Interviewer: A lysine on a target helix reaches into the CDR3 loop of a nanobody and forms a salt bridge there. The target is a carboxymuconolactone decarboxylase-like domain-containing protein from Bacillota, with this sequence: MSYIDERKENGEMNKELVKSAPEIMKAFGDLHAEYTKESATTLVEKEMVALGISITIKCIPCMLAHITSFKKAGGTREQLVDVIKTCILMNGGPGTAYGAKALKMYDELD

The starting nanobody, numbered sequentially along its chain, is: EVQLVESGGGLVQPGGSLRLSCAASGSDVSENYMAWYRQAPGKGRELVAGIGSKGSTTYADSVKGRFTISRDNAKNTLYLQMNSLRPEDTAVYYCAFLDESPDYYGVHLYWGQGTLVTVSS

How do they meet?

Designer: All the structures and binding effects here are predicted, not measured. That lysine is target K15, paired with binder E100. CDR3 also reaches target F28, H32 and H66, while the binder's framework lies against target P22, E23 and K26. Each design is compared with its parent, the best design up to that point.

Interviewer: What does Y33G+D103W do?

Designer: It is predicted to impair binding. In the parent, CDR1's Y33 rests on target K19, and CDR3's D103 hydrogen-bonds to target S69. The variant has no reliable pose, so either the missing ring or the added bulk could be responsible.

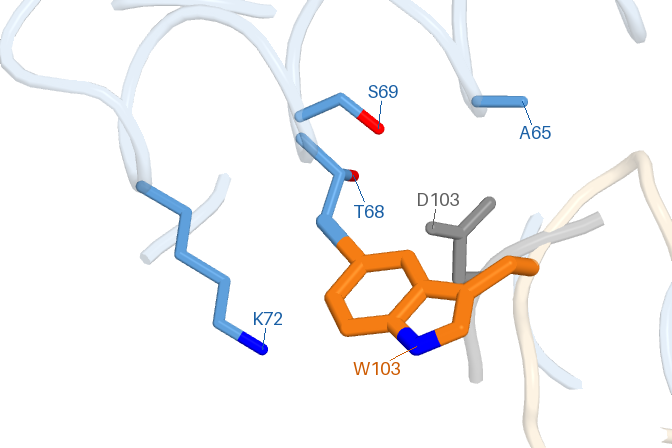
D103W beside target A65, T68, S69 and K72, with the old side chain gray, the new one orange and target residues blue. Throughout, dashed lines are the polar contacts of just the one model drawn; only those that persist from model to model count as bonds in the text.

Interviewer: And V107R+L109Y, both in CDR3?

Designer: The pair is expected to impair binding, and the model cannot place it confidently. V107 touches target K15, and L109 covers target V18 and P22. Arginine may repel the lysine, or tyrosine may crowd the leucine's spot.

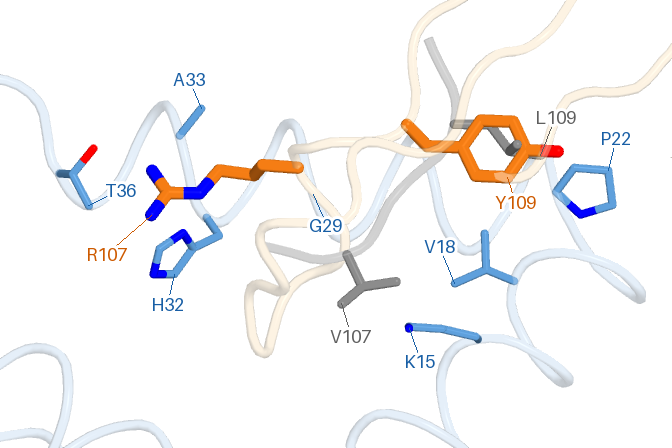
V107R+L109Y laid onto the parent's pose, near target K15, V18 and P22.

Interviewer: How about E100L+Y104D?

Designer: Predicted binding is impaired here too, with no dependable pose. Leucine cannot keep E100's salt bridge to target K15, and aspartate lacks the ring that Y104 lays against target N14 and A65. Either loss might matter.

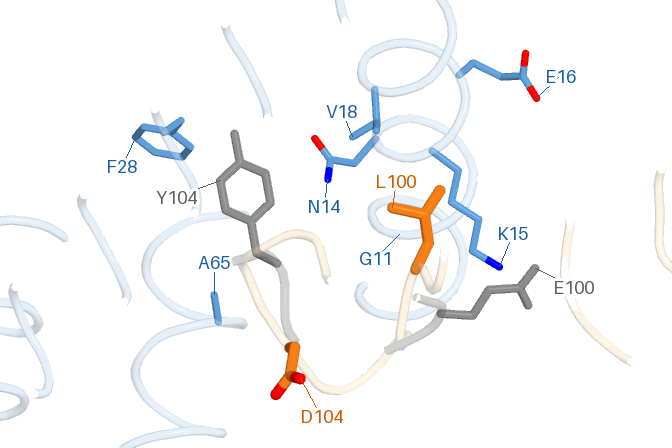
E100L+Y104D laid onto the parent's pose, near target N14, K15 and A65.

Interviewer: What about L98Q alone?

Designer: This replacement is predicted to impair binding. L98, in CDR3, nestles against target K15 and V18, whereas the glutamine variant finds no convincing pose. A polar amide probably suits that greasy contact poorly.

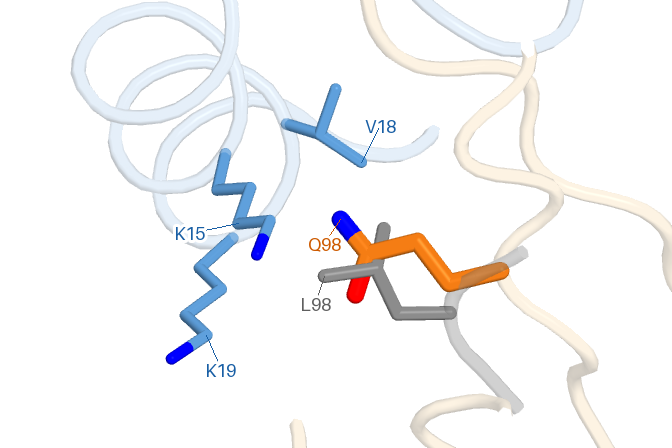
L98Q with target K15, V18 and K19.

Interviewer: What comes of N32K+G106Y?

Designer: Together they are predicted to improve binding, and this becomes the parent. Binder position 32, in CDR1, stays clear of the target either way. Where G106 makes no lasting contact, tyrosine fits against target F28, H32 and H66 and hydrogen-bonds to H66, taking over F28 from its neighbor Y105. Filling that aromatic patch is a plausible explanation, although neither replacement appears alone.

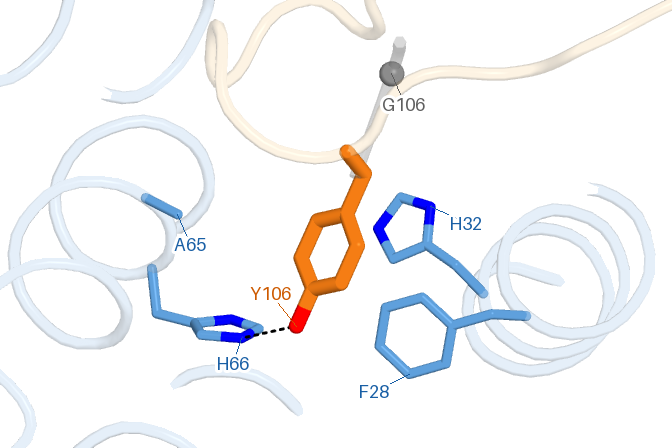
G106Y with target F28, H32, A65 and H66.

Interviewer: And D103Q+Y106E?

Designer: The prediction is that they impair binding severely, leaving no trustworthy pose. The parent's D103 lies against target A65 and T68 and bonds to S69. Glutamine lengthens that side chain, while glutamate swaps the ring of Y106 for a charge, probably a poor match for the aromatic patch.

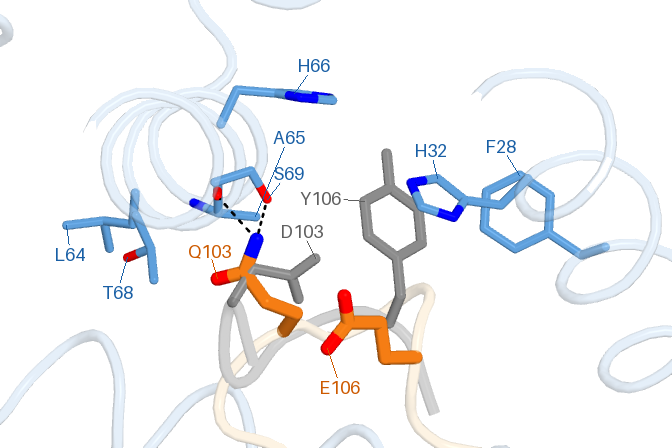
D103Q+Y106E with target F28, H32, H66, T68 and S69.

Interviewer: Does Y33W change anything?

Designer: Predicted binding is about the same, so the parent stays. Tryptophan leans on target K19 just as tyrosine does, and binder L98 regains contact with target K15. The larger ring seems to add little.

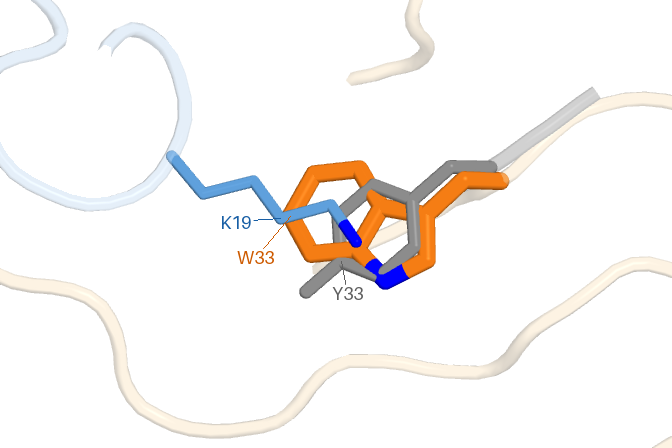
Y33W with target K19.

Interviewer: What happens with T58E+H108R?

Designer: They are predicted to improve binding and are carried forward. In CDR2, T58 has no stable partner, but glutamate forms a salt bridge with target K19. In CDR3, arginine keeps H108's contact with target G29 and trades a hydrogen bond to target H32 for a salt bridge with D30. Both complement a target charge, so either could contribute.

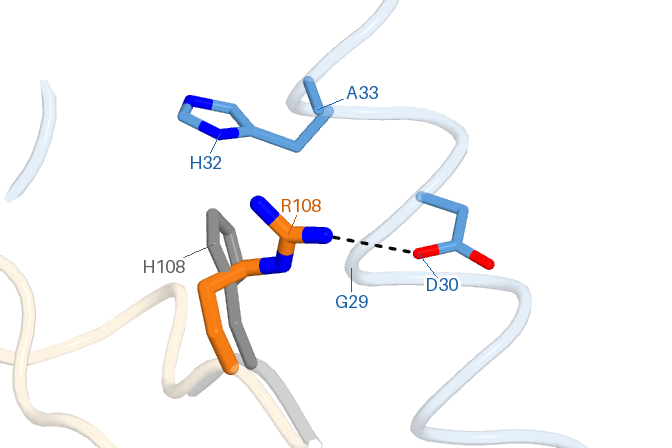
H108R with target G29, D30, H32 and A33.

Interviewer: And L109S?

Designer: By itself it is predicted to impair binding sharply. Leucine spans target V18, P22 and K26; with serine, no pose is convincing. A small polar side chain presumably leaves this nonpolar stretch uncovered.

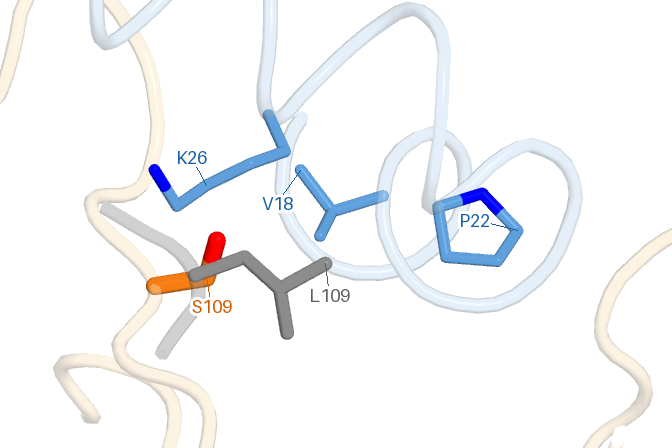
L109S with target V18, P22 and K26.

Interviewer: How does P102Q+Y106I fare?

Designer: It is expected to impair binding. CDR3's P102 rests on target K72, while glutamine only grazes target T68. Isoleucine still meets target F28 and H32 but loses the tyrosine's contact and hydrogen bond with H66. Binder R108 also loses its salt bridge, so the cost may be spread along the loop.

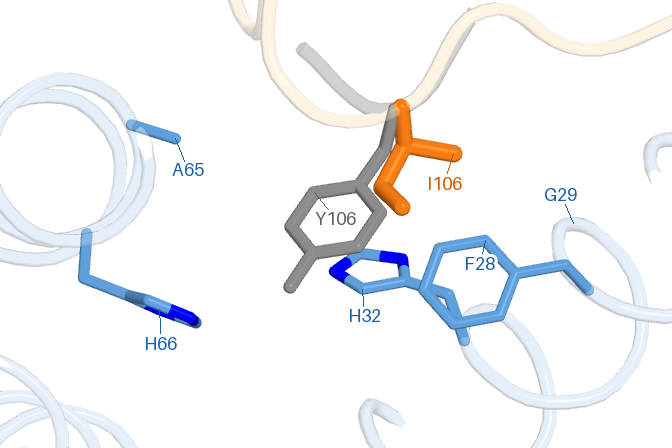
Y106I with target F28, H32 and H66.

Interviewer: What of E100A+V107S?

Designer: Binding is predicted to be impaired. Alanine gives up the salt bridge to target K15, though it also removes a charge close to the similarly charged target E12. Serine merely brushes target V18, where valine sits snugly. The lost contacts seem to outweigh any relief from repulsion.

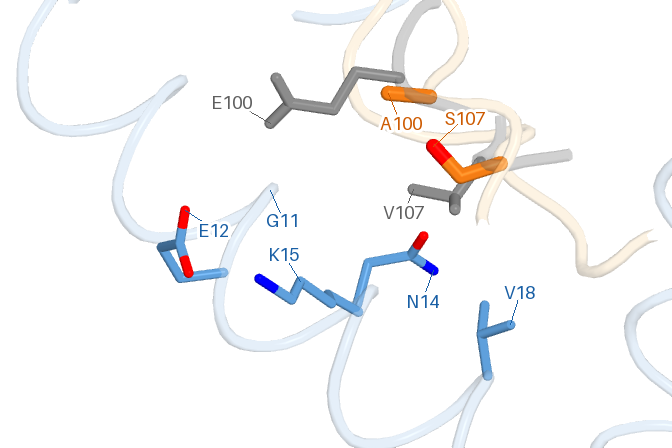
E100A+V107S with target E12, K15 and V18.

Interviewer: And Y33V+L98P?

Designer: Predicted binding is essentially unchanged, and the parent is kept. Both positions let go of the target, Y33 of K19 and L98 of K15 and V18. Meanwhile binder R108 reaches target A33, and the L109 backbone bonds to target K26, which may compensate. So L98's packing looks dispensable in this parent, and the earlier glutamine result may reflect more than lost contact.

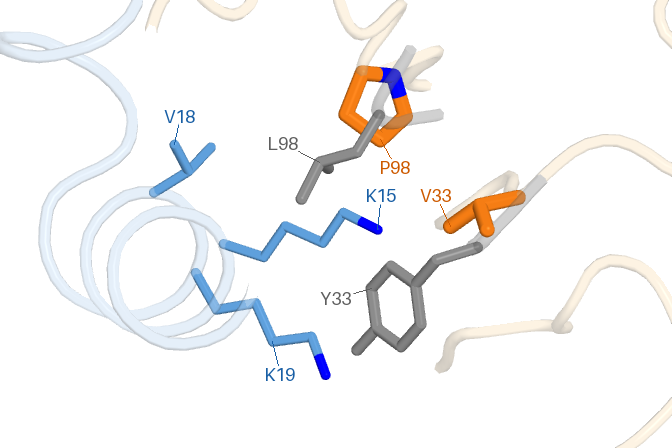
Y33V+L98P with target K15, V18 and K19.

Interviewer: What does E100V+D103Y give?

Designer: A design predicted to impair binding. Valine loses E100's hold on target K15, and tyrosine only skims target A65 and T68, where aspartate fits closely. Binder R108's bridge to target D30 also goes, which makes a single cause hard to assign.

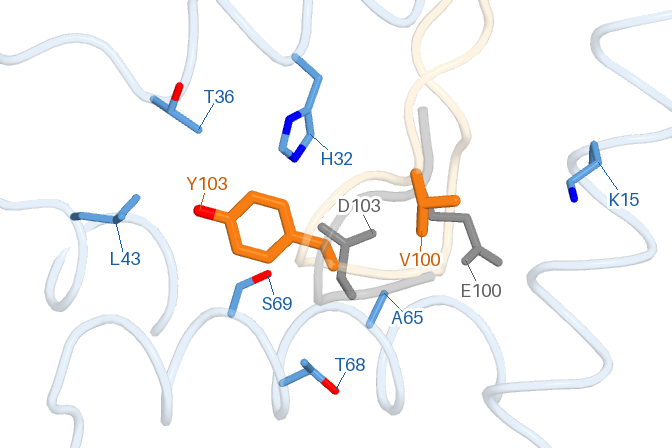
E100V+D103Y with target K15, A65, T68 and S69.

Interviewer: How about D103H+Y106N?

Designer: That pair is predicted to impair binding greatly. Histidine keeps the packing on target A65 and T68 and adds hydrogen bonds to S69 and the A65 backbone. Asparagine, however, scarcely reaches target H32 and leaves F28 and H66, while other CDR3 contacts loosen. Losing the ring is the likelier cause, though it is not isolated.

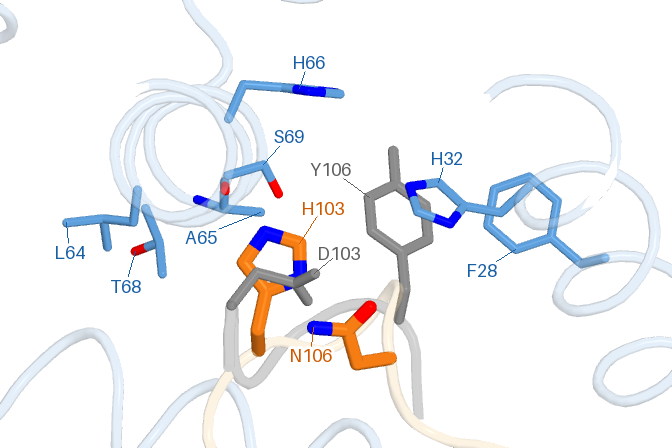
D103H+Y106N with target F28, H32, A65, H66 and S69.

Interviewer: And R108S?

Designer: It is predicted to impair binding. Arginine lies over target G29 and pairs with D30, while serine holds neither. As a lone replacement, it suggests that arginine's reach and charge are useful here.

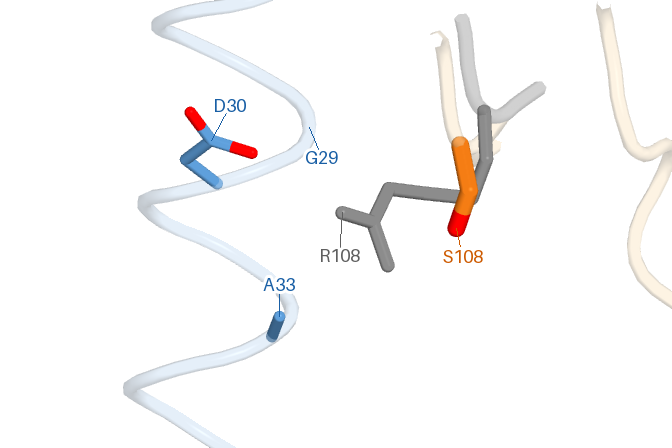
R108S with target G29, D30 and A33.

Interviewer: What does V107D do?

Designer: It is predicted to improve binding and becomes the parent. Aspartate gives up valine's packing on target V18 and only lightly touches target N14, K15 and G29. Elsewhere, binder E58 settles against target K19, and R108 against target D30 and A33. A negative charge near K15 may help, but no salt bridge from D107 appears, and the contacts explain the gain only partly.

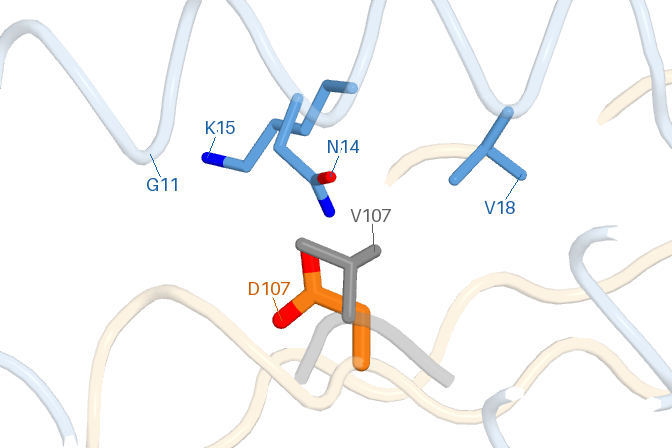
V107D with target G11, N14, K15 and V18.

Interviewer: Which design is best overall?

Designer: The one carrying N32K+T58E+G106Y+V107D+H108R, with a confidently modelled interface and predicted binding far better than the start's. Its sequence is: EVQLVESGGGLVQPGGSLRLSCAASGSDVSEKYMAWYRQAPGKGRELVAGIGSKGSTEYADSVKGRFTISRDNAKNTLYLQMNSLRPEDTAVYYCAFLDESPDYYYDRLYWGQGTLVTVSS

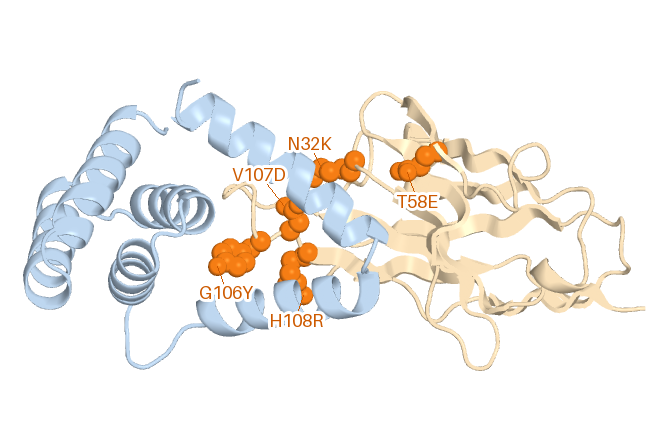
The whole final complex, with the target pale blue, the binder pale orange and side chains that differ from the start as orange spheres.

Interviewer: So what does this target want from a binder?

Designer: The predictions favor leucine at binder position 109, covering target V18, P22 and K26, and a long, positive side chain at 108, facing target D30. At 107 they prefer aspartate to valine. With less certainty, because these positions change only in pairs, they favor tyrosine at 106 for target F28, H32 and H66, and glutamates at 58 and 100 for target K19 and K15. Binder framework residues Y37, R45 and W111 support the interface around target P22 and E23, though none is varied.

Binder positions 33 and 98 tolerate some change, but glutamine at 98 is disfavored, as is serine at 108 or 109. Designs that remove the ring at 106, the charge at 100 or the aspartate at 103 are all predicted to bind less well, always alongside another replacement.